The binder covers a largely helical surface of a bacterial transposase IS200-like domain-containing protein, where lysines and arginines lie beside exposed hydrophobic side chains and a loop. All structures and binding effects described here are computed, and none is measured.

Target sequence: MVGMPRTPREKSPTGIYHIIMRGVNRQRIFEDHEDRQKLLEKLFKFRGVSGYRIFAYCLMDNHIHILIQENKEPLSRAMKRLSSSYVMYFNHKYERVGHLFQERYRSEVVDNDRYLLTALRYIHQNPLKAKMVEDVTSYRWSSYNEYLNDGYLVDKDFVLELFGPSREKALAQFIAFHGEINDDKCIEMKNRE

Starting binder, 87 residues: QFTEEEKEILRALLDALQELFEVFKKVYPKYTNDEDFEDFLRFWKRYLEYMEELYENGEYDEFVEIMYFLVDAIIDFFETFLEELLQ

The predicted pose of the binder on its target:
Amino acid sequence: MVGMPRTPREKSPTGIYHIIMRGVNRQRIFEDHEDRQKLLEKLFKFRGVSGYRIFAYCLMDNHIHILIQENKEPLSRAMKRLSSSYVMYFNHKYERVGHLFQERYRSEVVDNDRYLLTALRYIHQNPLKAKMVEDVTSYRWSSYNEYLNDGYLVDKDFVLELFGPSREKALAQFIAFHGEINDDKCIEMKNRE
Amino acid sequence: QFTEEEKEILRALLDALQELFEVFKKVYPKYTNDEDFEDFLRFWKRYLEYMEELYENGEYDEFVEIMYFLVDAIIDFFETFLEELLQ
């Protein structure tokens, strides 16, 4: 058994997916804070043309997690805009040529609110579980703090309303949810070279 | 292996991409207002320089691969630009 054939991406009835974009050969896709900032700026900018909604993100060293809802433009098209634009920046800055990201991003369908919240927590806790920080509030490059403070990229209202109609109570429950001990697993990447 | 005719085609394509770069560079500033334009121009210029190096070194397979990547990126940029302009 050499390997499994590729399968078509499952289509989400909600249009919501948890995706991973990873560097080729496990290479770093961010070398400094400016690089991460640039990626977030492009993700924000392309909302206008692509129409997607973001519920969570986390920018690790060699991969990106995004909890995202496609709209008028298919998700694959939107992610190609983002990756092409970021690669133009990154390859120039670091005097590189060629591909930065794996050809196909990984995706998992999110078809219910319970799983959406599980995926959201998983994404926000990734740096904690990777021992990059000691708590979720300490990682500048995830969306957790956007929910607590002024933020503009994630659709806070959509997510917080899942915890209830009172904003103050919903936020308290959101925080408590992230503090629960868990062994969440959302995406398993297929073994690929 | 690339034939001499194929090498001439590759040179012509590189020259065409260089000419397009110069035209776009002159015209585009009338419409730009952000860093994406700067990133795009720097990227394009860097790739033209790298393709020239590949051609001079006889690395035609990689030249073609890089050319496809560059052309694809140029198309993506123009599509985004046009869609933003027409909004």

The binder docks mainly through its second and third helices. Its acidic side chains meet the target's K38, K42, K45, R77, K80 and R81, while its aromatics lie against target V87, M88 and the loop from V97 to H99. Each round applies two changes to the running best, initially the starting binder.

Round 1 tries D39Q and F69L, and the pair is predicted to be deleterious. The variant cannot be placed reliably, so only the old contacts offer clues. Binder D39 forms a salt bridge with target K42 and rests on Y89, while binder F69 covers target V87, G98 and H99. Glutamine removes the charge and leucine the ring, and either loss could matter.

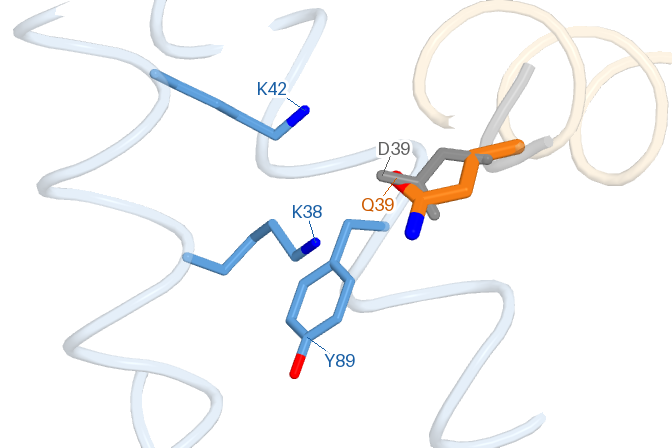
D39Q near target K38, K42 and Y89, with the old side chain in gray, the new one in orange and target residues in blue. Dashes in these pictures mark polar contacts in a single prediction; the description keeps to bonds found in a majority of the models.

With R46L and D72Y in round 2, the predicted effect is strongly negative. Again the binding geometry is uncertain. Binder R46 only grazes target E95, whereas binder D72 pairs with target K80. Tyrosine cannot keep that salt bridge, which makes D72Y the likelier suspect.

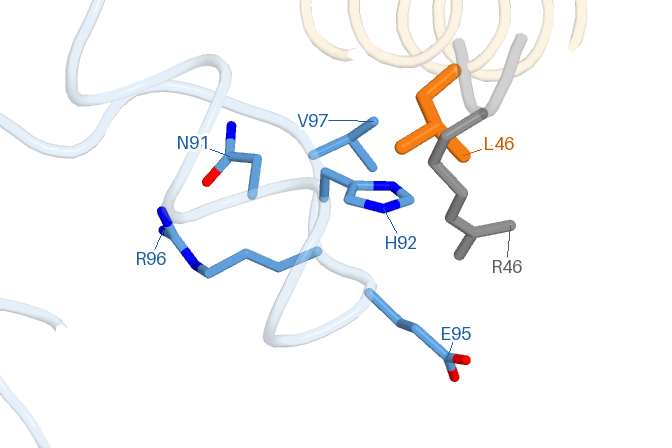
R46L beside target N91, H92, E95, R96 and V97.

Round 3 combines Y47H and D76E and comes out far ahead in the prediction. In helix 2, H47 keeps the tyrosine's contact with target V97 and its hydrogen bond to the G98 backbone, but drops the bond to N91. In helix 3, E76 retains the salt bridge to target R77. It gives up the K80 bridge and the S84 hydrogen bond, and now lies along K80, R81 and S84. Binder F77 also reaches target M88, and binder Q87 reaches V49. The longer acid may let the helix seat better, though neither change is tested alone. Both enter the running best.

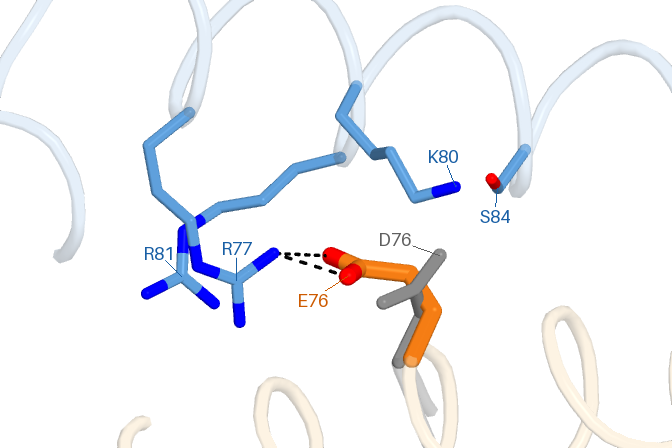
D76E among target R77, K80, R81 and S84.

Predicted affinity is much lower in round 4, with F40Y and A73G. Binder residue 40 still sits on target M88, residue 73 still only brushes it, and binder Q87 loses V49. These small differences do not explain the drop. The added hydroxyl may be awkward to bury, or glycine may destabilize helix 3.

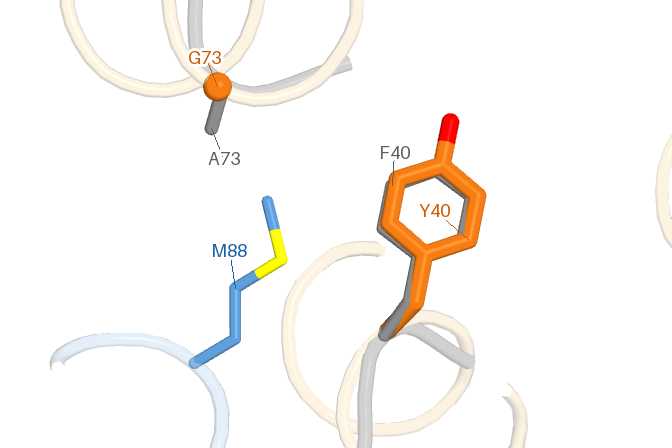
F40Y and A73G around target M88.

R42A and R46W, in round 5, are predicted to be strongly deleterious. Alanine still touches target H92. Tryptophan keeps the packing on target E95 and V97 that binder R46 has in the running best, and adds a hydrogen bond to the R96 backbone. Binder T80 gains packing on target R81 while Q87 loses V49. The contacts give no clear cause, but an extra hydrogen bond evidently does not ensure a better prediction.

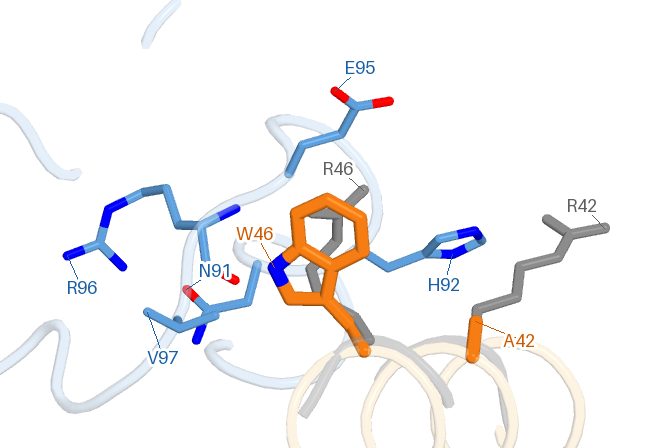
R46W and R42A with target N91, H92, E95, R96 and V97.

Round 6 brings F40M and F69S, which fall far behind in the prediction. Methionine maintains the contact with target M88, but serine reaches only H99, where phenylalanine also covers G98. Farther away, binder E84 loses its salt bridge to target K45, and binder Q87 lets go of G48 and V49. Removing two rings may shift how the whole binder sits.

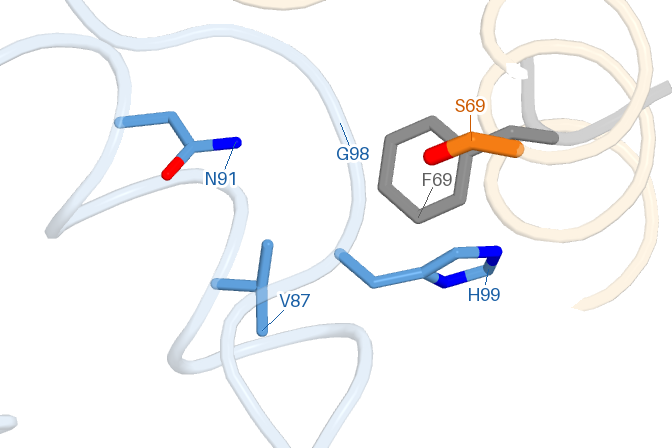
F69S near target V87, N91, G98 and H99.

For D39G and R46K in round 7, the predicted effect is large and negative. Lysine touches target E95 and V97 just as arginine does. Glycine, however, makes no lasting contact, whereas binder D39 in the running best lies against target M88 and Y89. The lost packing and glycine's poor helix propensity are plausible causes.

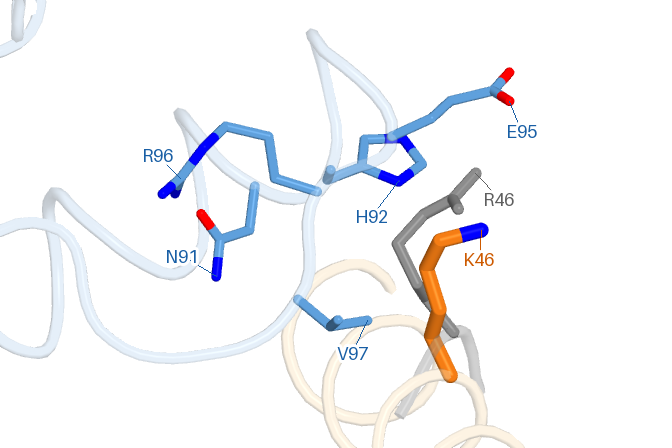
R46K alongside target N91, H92, E95, R96 and V97.

Round 8 introduces R46Y and E83Y, and predicted affinity is lower. Binder Y46 keeps the existing packing and adds a hydrogen bond to the backbone of target E95. Y83 stays on target V49 and avoids the like charge of E73, but forfeits the salt bridge to R81. Binder D39, T80 and Q87 also lose their contacts with target M88, F46 and G48, respectively. The acid at 83 may be worth keeping despite its acidic neighbor.

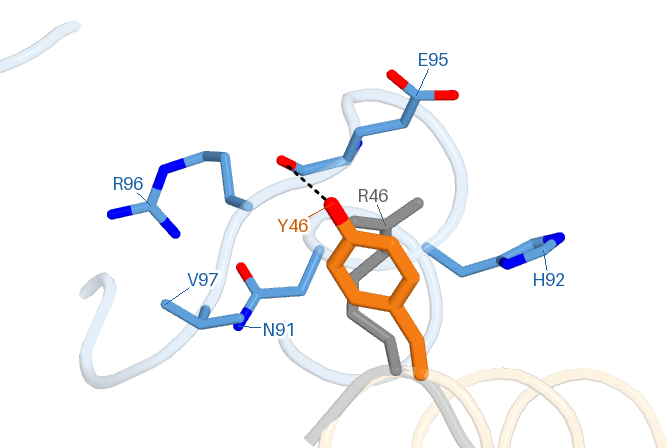
R46Y facing target N91, H92, E95, R96 and V97.

E35Y and T80D make up round 9 and come out far behind in the prediction, with no dependable docked structure. Binder E35 normally pairs with target K38, and binder T80 touches target F46 while hydrogen bonding to R81. Tyrosine cannot form the ion pair, and aspartate would put a charge beside an aromatic ring, so both changes could contribute.

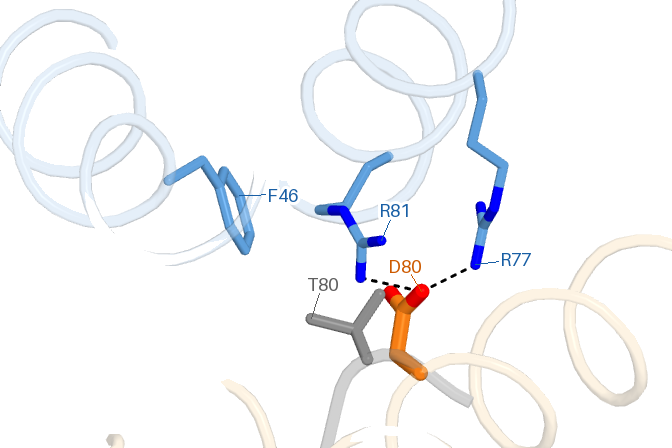
T80D next to target F46, R77 and R81.

In round 10, E35K with F43M is predicted to be deleterious. Reversing the charge at binder position 35 removes the repulsion from target E41 but also the bridge to K38, leaving only a glancing contact with H92. Binder F43 spans target V87, M88 and N91, while methionine reaches just M88. A broad ring probably suits this patch better than a flexible chain.

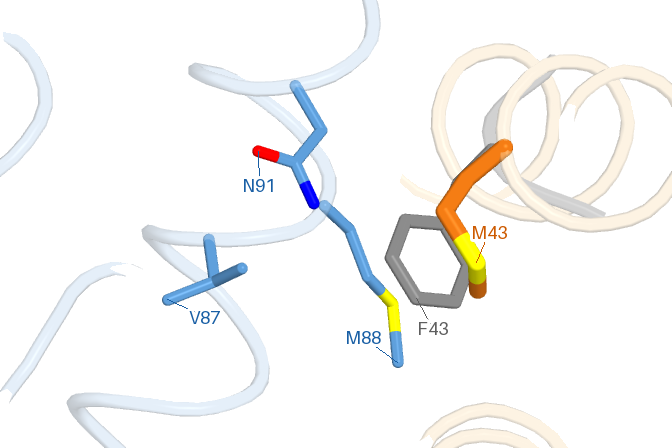
F43M against target V87, M88 and N91.

Round 11 pairs F43I with E76R, and predicted affinity is much lower. Isoleucine keeps target M88 and N91 and trades V87 for H92. Arginine at binder position 76 turns the salt bridge with target R77 into a meeting of like charges, a likely penalty on so basic a surface. Binder D39 also comes off target M88 and Y89, and binder F77 off M88.

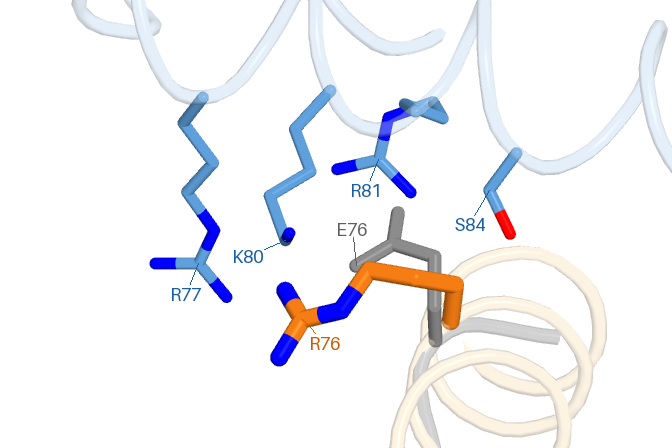
E76R with target R77, K80, R81 and S84.

The predicted effect of F43L and F69H, in round 12, is strongly negative. No trustworthy arrangement of the complex emerges. The original phenylalanines together cover target V87, M88, N91, G98 and H99, and a smaller leucine and a more polar histidine may fail to hold that stretch.

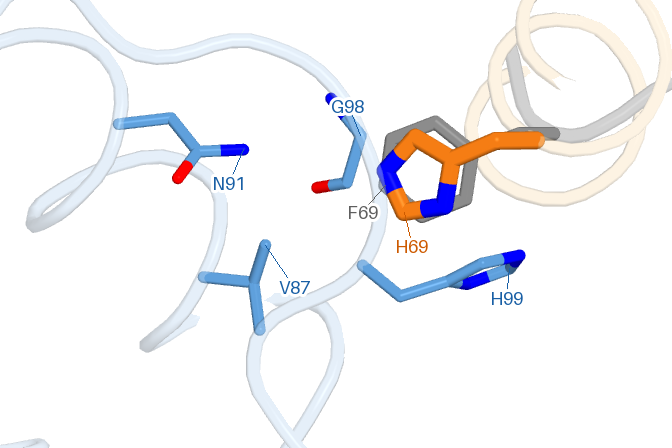
F69H beside target V87, N91, G98 and H99.

Round 13 tests R46L with I66M, and the combination is predicted to be beneficial. Leucine preserves the packing on target E95 and V97 without a charge. Methionine in helix 3 settles onto target G98, which isoleucine hardly reaches, although binder Q87 loses V49. The longer side chain may fit better against a glycine's exposed backbone. The result also strengthens the suspicion of D72Y in round 2, though the background differs. Both changes join the running best.

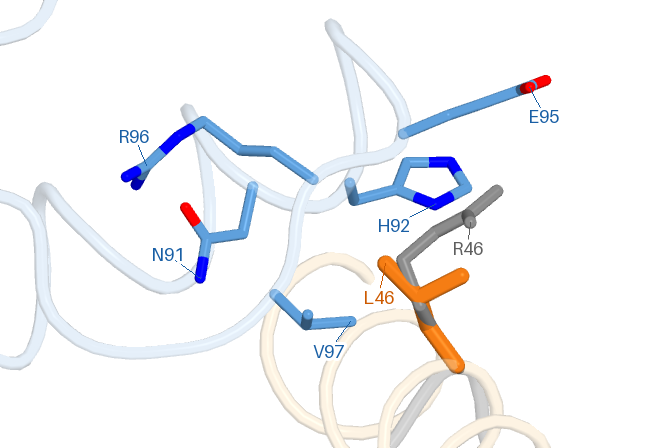
R46L near target N91, H92, E95, R96 and V97.

R42V and A73M come out ahead in the prediction in round 14. Valine stays against target H92 but loses the hydrogen bond that arginine makes in the running best, and binder D39 now bonds to H92 instead. Where alanine only skims target M88, methionine lies across S84, V87 and M88. Binder F43 withdraws from V87, and binder L46 from E95 and V97. Filling the space at 73 is an appealing explanation, although its share cannot be separated from valine's. Both changes are carried forward.

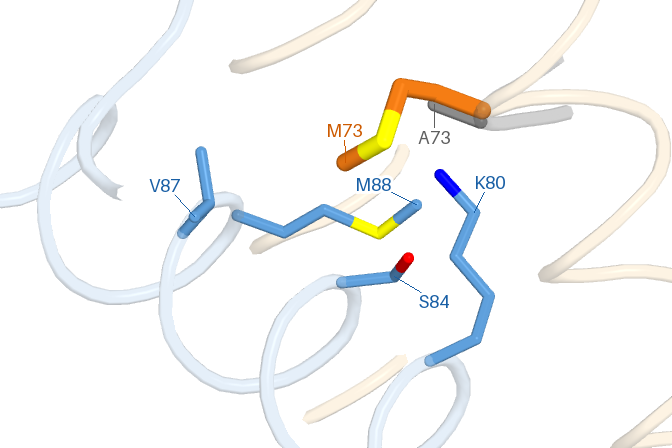
A73M among target K80, S84, V87 and M88.

In round 15, E56N with F69Y is predicted to be about neutral. Binder position 56 has no persistent target contact with either side chain. Tyrosine keeps the packing on target G98 and H99 and adds a hydrogen bond to the G98 backbone. Binder L46 regains target E95, while binder F43 loses N91 and E76 loses its packing on R81. These shifts may cancel, and the running best stays as it is.

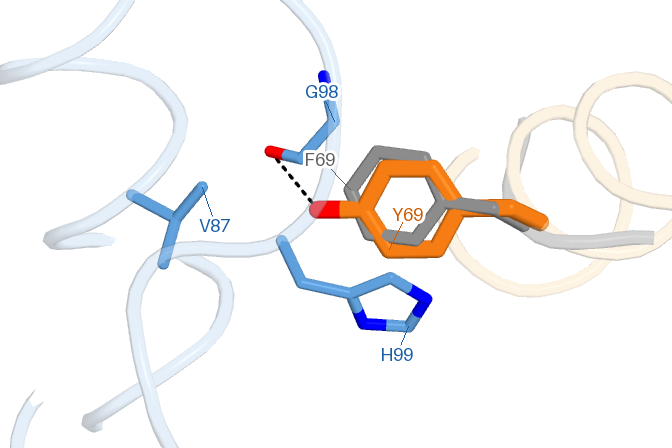
F69Y with target V87, G98 and H99.

The best design overall is the one from round 14, carrying R42V, R46L, Y47H, I66M, A73M and D76E. Its predicted affinity is much higher than the starting binder's, and its interface is modelled with confidence.

Final sequence: QFTEEEKEILRALLDALQELFEVFKKVYPKYTNDEDFEDFLVFWKLHLEYMEELYENGEYDEFVEMMYFLVDMIIEFFETFLEELLQ

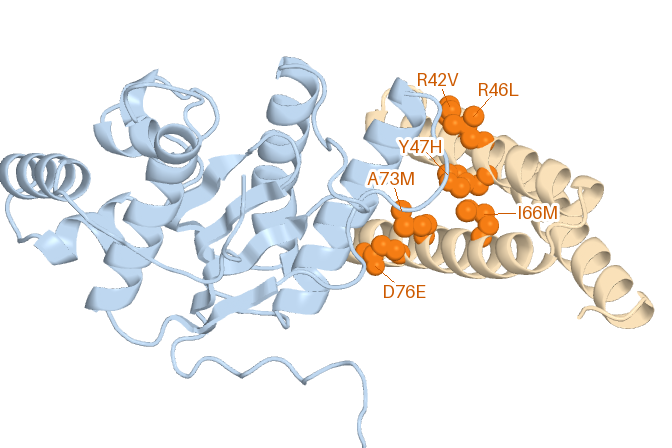
The final complex, with the target in pale blue, the binder in pale orange and side chains that differ from the start as orange spheres.

Since every round couples two changes, preferences at single positions remain inferences. The predictions favor a hydrophobic center on target M88, built from binder F40, F43, M73 and F77, with D39 against Y89 and H92 and valine at 42 also on H92. Along the target's V97 to H99 loop, they favor binder H47, Y50 and M66, plus phenylalanine or tyrosine at 69. Leucine is accommodated at 46.

Around that center, the predictions favor acids facing the target's basic residues: binder E35 for K38, D36 for K42 and K45, D72 for K80, E76 and E79 for R77, E83 for R81 and E84 for K45. Binder T80 supplies a small, neutral side chain between target F46 and R81. They argue against neutralizing or reversing the acids tested, putting glycine in the contact helices, and replacing the phenylalanines at 40, 43 or 69 with smaller or more flexible side chains.